Mutations in a nanobody designed against an EthD family reductase

The target is a bacterial EthD family reductase, or possibly one domain of it.

Target sequence: MATTVVLYDRPDDPEKFDEYYFRVHVPLAGRIPGLTRFVVSDGPVSTTGSTPYHLVAELAFDSAEAMRAGMSSPEGIAATEDVANFAQGVTILTFDERVIQRPTDQSRTE

Starting nanobody, numbered sequentially along the chain: DVQLVESGGGLVQPGGSLRLSCAASESSSKFVFMAWYRQGPGEQRELVAVIISEEFVNYADSVKGRFTISRDNAKNMVYLLMSNLRPEDTAVYYCNRGKRGPWGQGTQVTVSS

All structures and binding outcomes reported here are computed rather than measured.

(1) The model suggests that V57Q leaves affinity about where it is in the starting design, which serves as the template until a mutant outranks it. The binder's Val57, in CDR2, only grazes target Ser72. Glutamine is longer and polar, but the mutant cannot be placed reliably on the target, so its contacts are unknown. The template is unchanged.

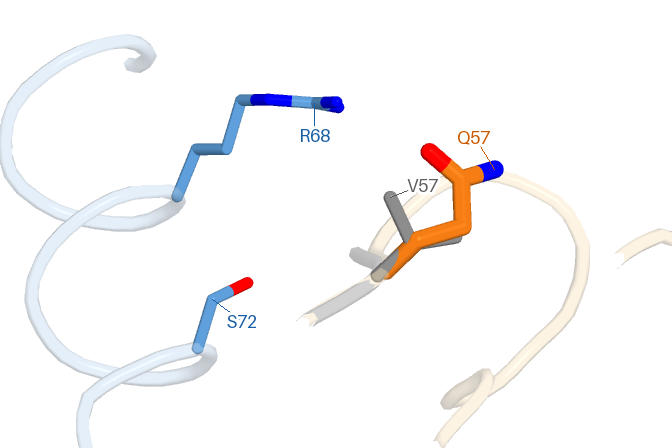
V57Q laid onto the template's pose near target Arg68 and Ser72, with the old side chain gray, the new one orange and target residues blue. Each close-up shows one of several predicted models, with close polar atoms joined by dashes; the description keeps to bonds found in a majority of the models.

(2) Scoring of V57Q+N58S places it above the template in predicted binding. In CDR2, Asn58 hydrogen-bonds to the backbone of target Ser72 and rests against target Ile77. The smaller Ser58 only brushes both, and Gln57 stays at the edge of Ser72. Since V57Q alone is neutral, the gain appears to come from N58S, at least alongside Gln57, although the thinner contacts do not explain it. Both mutations enter the template.

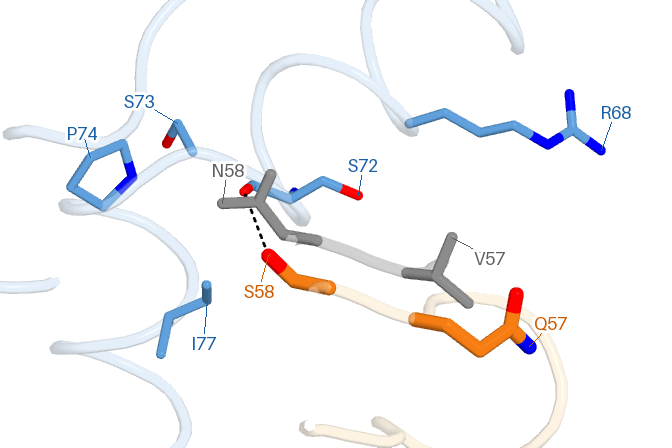
V57Q+N58S near target Arg68, Ser72 and Ile77.

(3) Predicted binding after F33W+V50G is reduced. In CDR1, Phe33 lies against the target's helical residues Ile77, Thr80 and Glu81. Trp33 keeps all three and adds a hydrogen bond to Glu81, while Gly50 in CDR2 gives up valine's light touch on Ile77. The indole may be too bulky, or glycine may loosen the binder's strand, but the two effects cannot be separated. Neither mutation is kept.

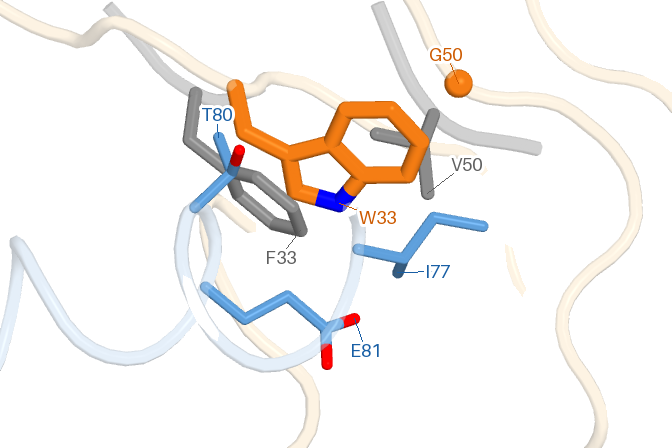
F33W+V50G beside target Ile77, Thr80 and Glu81.

(4) The R97S mutant looks like a large step backward in the prediction. Arg97, in the binder's CDR3, makes only marginal contact with target Ala84, and with serine there the model finds no dependable binding orientation. So slight a contact does not account for the loss, and the long arginine side chain may instead support the shape of the loop. Arg97 stays.

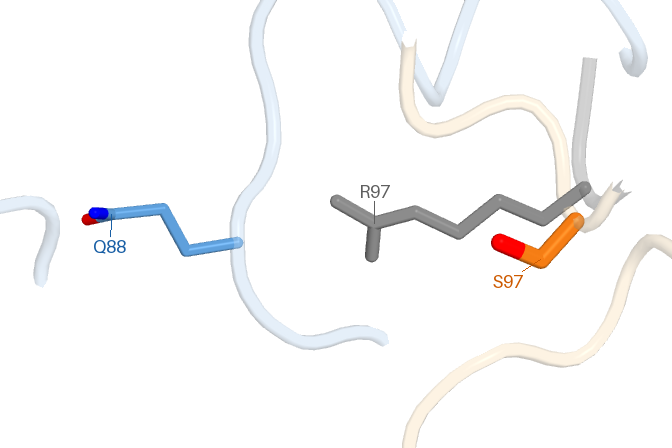
R97S laid onto the template's pose near target Gln88.

(5) The model suggests that E54L leaves affinity essentially unchanged. Neither glutamate nor leucine at this CDR2 position makes a persistent contact with the target. Exchanging a negative charge for a hydrophobic side chain probably matters little because neither has a partner there. The template retains Glu54.

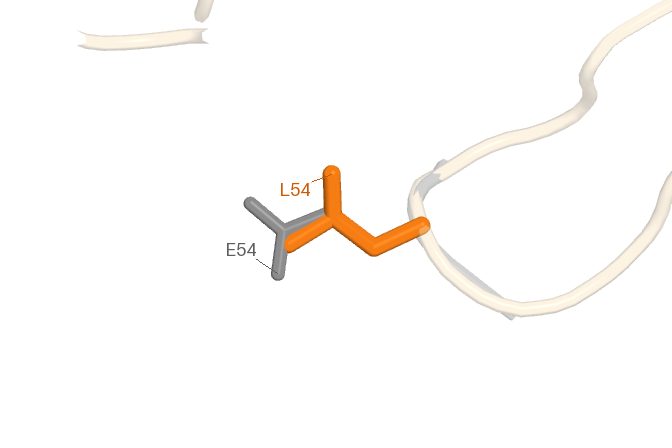
E54L, with no target residue close enough to be drawn.

(6) Scoring of G98N puts its predicted binding below that of the template. Gly98, in CDR3, barely reaches target Glu81, whereas Asn98 sits against it. The added contact brings no benefit, perhaps because a short polar amide is partly shielded from water without gaining a hydrogen bond to the target. The mutation is dropped.

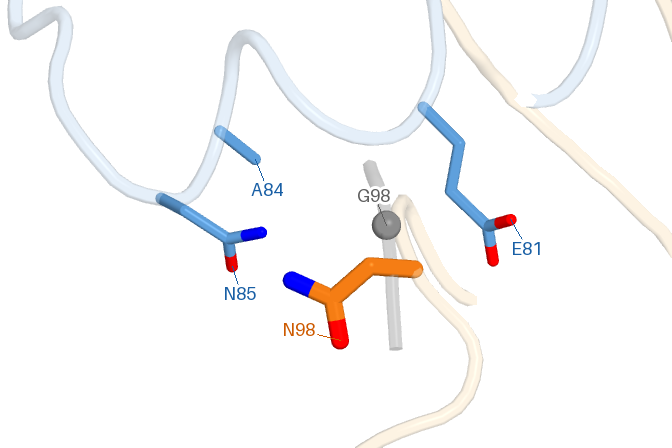
G98N near target Glu81, Ala84 and Asn85.

(7) Predicted binding after F33V+G98Y is greatly improved. Val33 in CDR1 keeps phenylalanine's contacts with target Thr80 and Glu81 but releases Ile77, and Tyr98 in CDR3 now covers both Ile77 and Glu81. Elsewhere, the binder's Val50 and Ile52 settle against Ile77, and Gln57 gains a backbone hydrogen bond to target Ser72. The binder's Val32 loses its packing on target Val90 and Ile92, and framework Tyr37 loses its hydrogen bond to Glu81.

A plausible reading is that the smaller residue at 33 makes room for a ring that, unlike Asn98, offers Ile77 a broad nonpolar face. Neither mutation is tested alone, so the credit belongs to the pair, and both join the template.

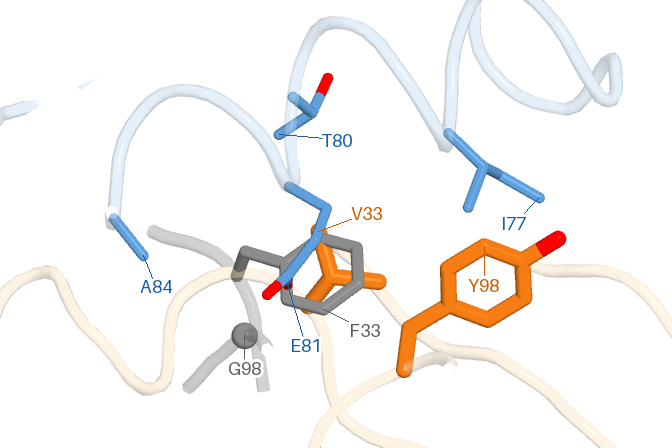
F33V+G98Y beside target Ile77, Thr80, Glu81 and Ala84.

(8) The I52S+S58H mutant looks much weaker than the template in the model. In the template's CDR2, Ile52 packs against target Ile77 and Thr80, while Ser58 skims target Ser72 and Ile77. The mutant has no reliable pose. Serine removes most of a hydrophobic side chain at 52 and histidine adds bulk at 58, and either could be responsible. Both are discarded.

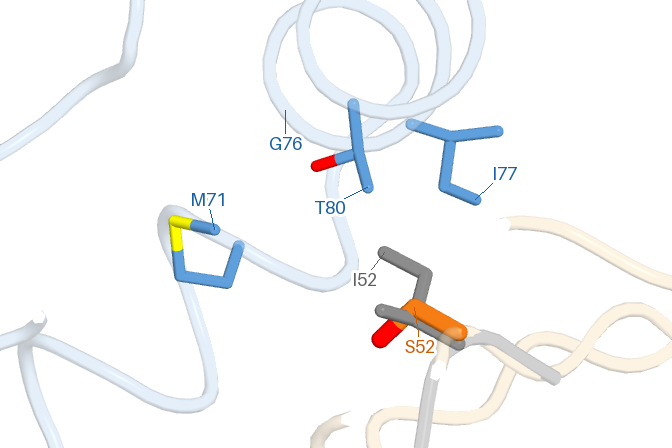
I52S near target Met71, Gly76, Ile77 and Thr80.

(9) The model suggests that I52Y leaves affinity far lower than before. The binder again cannot be positioned with confidence, and this time the loss traces to position 52 alone. Together with the preceding mutant, this suggests that the space beside target Ile77 and Thr80 suits a medium-sized aliphatic side chain and does not readily accept a large ring. Ile52 is retained.

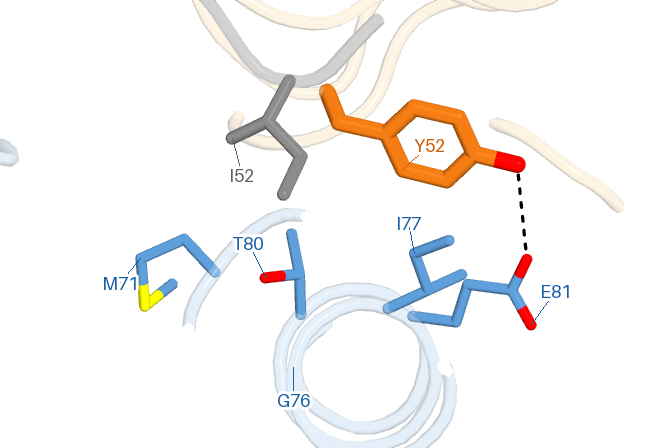
I52Y near target Met71, Ile77, Thr80 and Glu81.

(10) Scoring of S29R+E55G places it level with the template in predicted binding. In CDR1, Ser29 contacts target Ala87 and hydrogen-bonds to its backbone. Arg29 instead forms a salt bridge with target Asp9, lies against target Gly89 and Val90, and makes a backbone-to-backbone hydrogen bond with Val90. In CDR2, Gly55 loses glutamate's salt bridge to target Arg68 and only grazes Arg68 and Ser72. The changes may cancel, or each may matter little. Neither is carried forward.

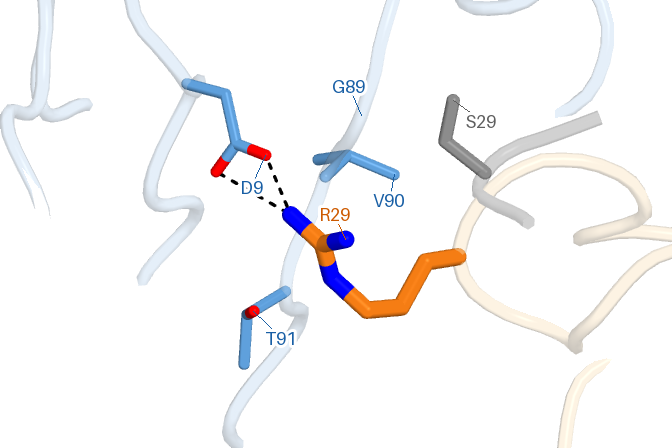
S29R near target Asp9, Gly89 and Val90, with the template laid onto the mutant's pose.

(11) Predicted binding after V32L is improved. Val32, in CDR1, falls just short of packing on target Thr80, Val90 and Ile92. Leucine packs on all three and also reaches target Val83. These residues form a largely nonpolar patch where helix meets strand, and the longer side chain probably fills it more completely without introducing an unpaired polar group. Leu32 becomes part of the template.

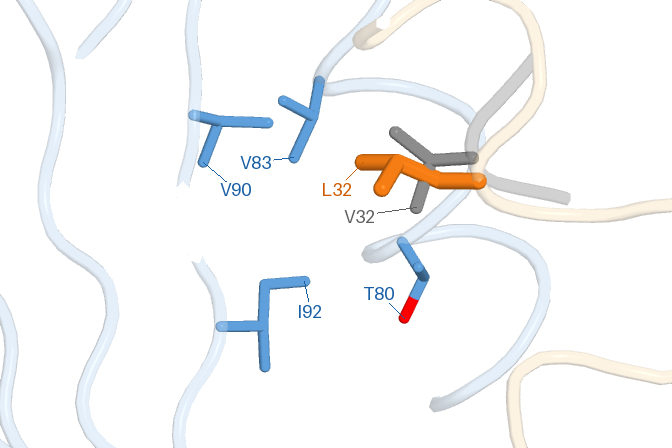
V32L among target Thr80, Val83, Val90 and Ile92.

(12) The F56W+S58D mutant looks like a major setback for predicted binding. In CDR2, Trp56 meets the same target residues as Phe56: Met67, Arg68, Met71 and Thr94. Asp58, like serine, only brushes target Ser72 and Ile77. The contacts therefore do not explain the loss. A larger ring may fit poorly, or a charge near Ile77 may be costly. The template is unchanged.

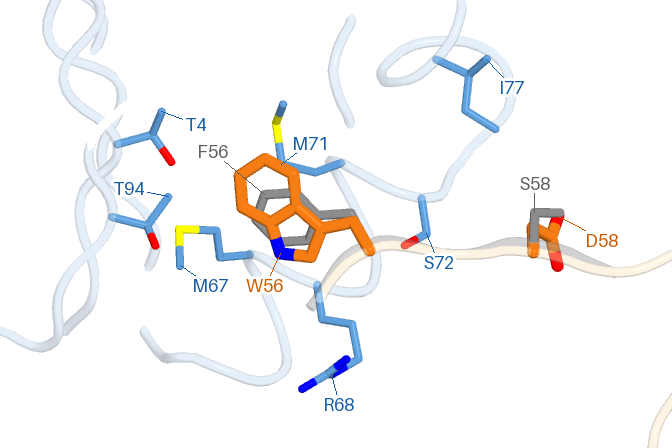
F56W+S58D near target Met67, Arg68, Met71, Ser72, Ile77 and Thr94.

(13) The model suggests that E55D+S58F lowers affinity sharply. In CDR2, the shorter Asp55 replaces glutamate's salt bridge to target Arg68 with a backbone hydrogen bond. Phe58 grazes target Ser72 and loses serine's slight contact with Ile77. Because the salt bridge is also absent from the neutral S29R+E55G mutant, the bulky Phe58 is the likelier cause, though it is not tested alone. Neither mutation is adopted.

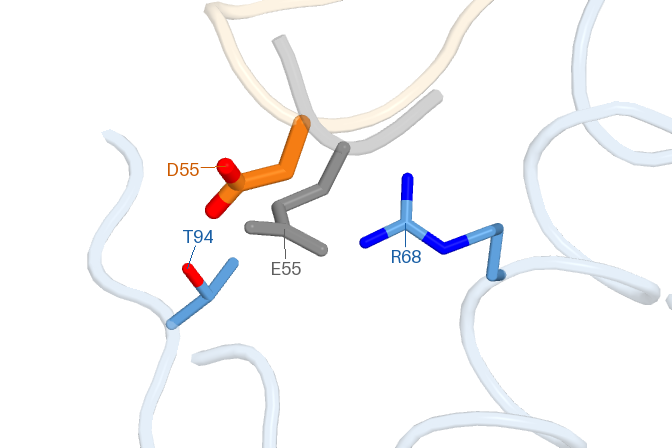
E55D near target Arg68 and Thr94.

(14) Scoring of E55Y+R100H leaves predicted binding about equal to the template's. Tyr55 in CDR2 trades the salt bridge with target Arg68 for a backbone hydrogen bond. In CDR3, Arg100 forms a salt bridge with target Glu81 and a hydrogen bond with target Asn85, whereas His100 loses Asn85 but lies against Glu81 and hydrogen-bonds to it. Neither salt bridge appears essential, possibly because other polar contacts substitute. The template keeps Glu55 and Arg100.

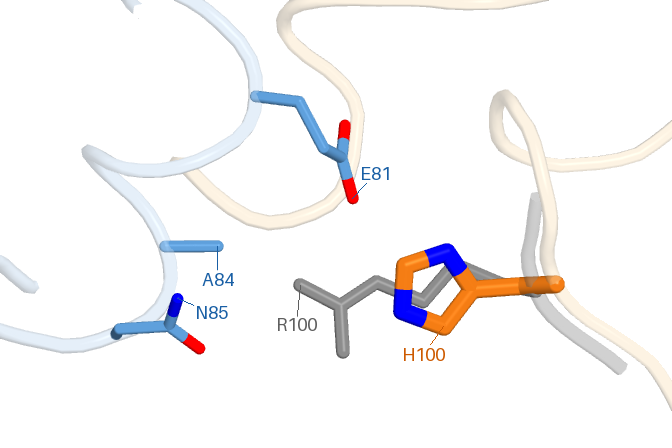
R100H beside target Glu81, Ala84 and Asn85.

(15) Predicted binding after S58H+R100Y is reduced. His58 in CDR2 packs on target Ile77, which serine only skims, but Tyr100 in CDR3 holds no stable contact with the target. Losing the polar links to target Glu81 and Asn85 could explain the decline. So could His58, since every mutant that replaces Ser58 fares worse, always in combination with another mutation. Both changes are rejected.

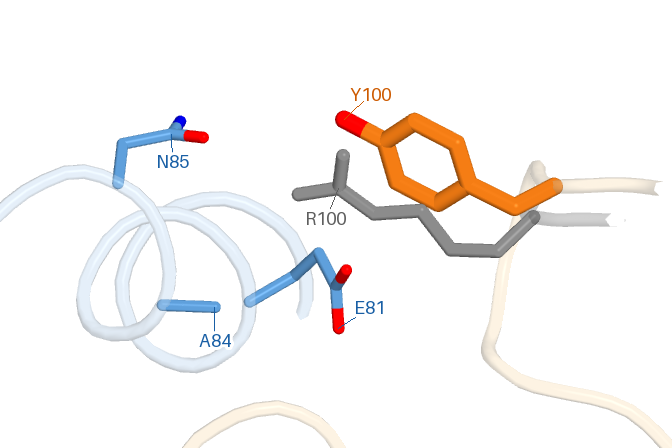
R100Y near target Glu81, Ala84 and Asn85.

(16) The F56Y mutant looks like a step backward in the prediction. Tyr56 in CDR2 keeps phenylalanine's contacts with target Met67, Arg68 and Met71 but loses Thr94. The only chemical difference is a hydroxyl, which may displace the ring or sit unpaired beside the methionines. Together with the tryptophan-containing mutant, this suggests a site with little tolerance for a larger or more polar ring. Phe56 stays.

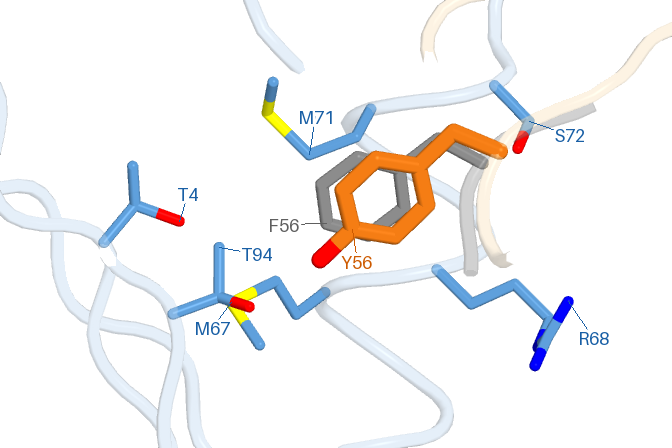
F56Y among target Thr4, Met67, Arg68, Met71 and Thr94.

The best design is the template reached with mutant 11, which carries V32L+F33V+V57Q+N58S+G98Y. Its predicted binding is far better than that of the starting nanobody, and its modelled interface is moderately confident.

Final sequence: DVQLVESGGGLVQPGGSLRLSCAASESSSKFLVMAWYRQGPGEQRELVAVIISEEFQSYADSVKGRFTISRDNAKNMVYLLMSNLRPEDTAVYYCNRYKRGPWGQGTQVTVSS

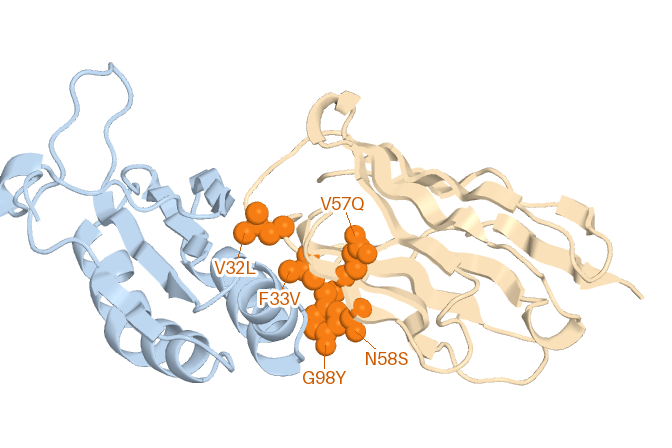
The final complex, with the target pale blue, the binder pale orange and side chains that differ from the start shown as orange spheres.

Against this target, the predictions favor closely fitted nonpolar side chains at three sites. The helical face at target Ile77, Thr80 and Glu81 takes the binder's Val33 and Tyr98 as a pair, supported by aliphatic Val50 and Ile52. The patch formed by target Thr80, Val83, Val90 and Ile92 prefers leucine to valine at binder position 32. The site at target Met67, Arg68, Met71 and Thr94 is best served by phenylalanine at binder position 56.

The surrounding polar contacts appear more adaptable. The binder's Ser29 bonds to the backbone of target Ala87, Glu55 pairs with target Arg68, and Arg100 engages target Glu81 and Asn85, yet each is replaced in a mutant with no net predicted loss. Gln57 adds a backbone hydrogen bond to target Ser72. The predictions also favor keeping Arg97 and a small, neutral serine at binder position 58, despite their slight contacts.

On the binder, they argue against tyrosine at 52 or 56, serine at 97 and asparagine at 98. Less certainly, because the mutations come in pairs, they disfavor bulky or charged residues at 58, tryptophan at 33 or 56, glycine at 50, serine at 52 and tyrosine at 100.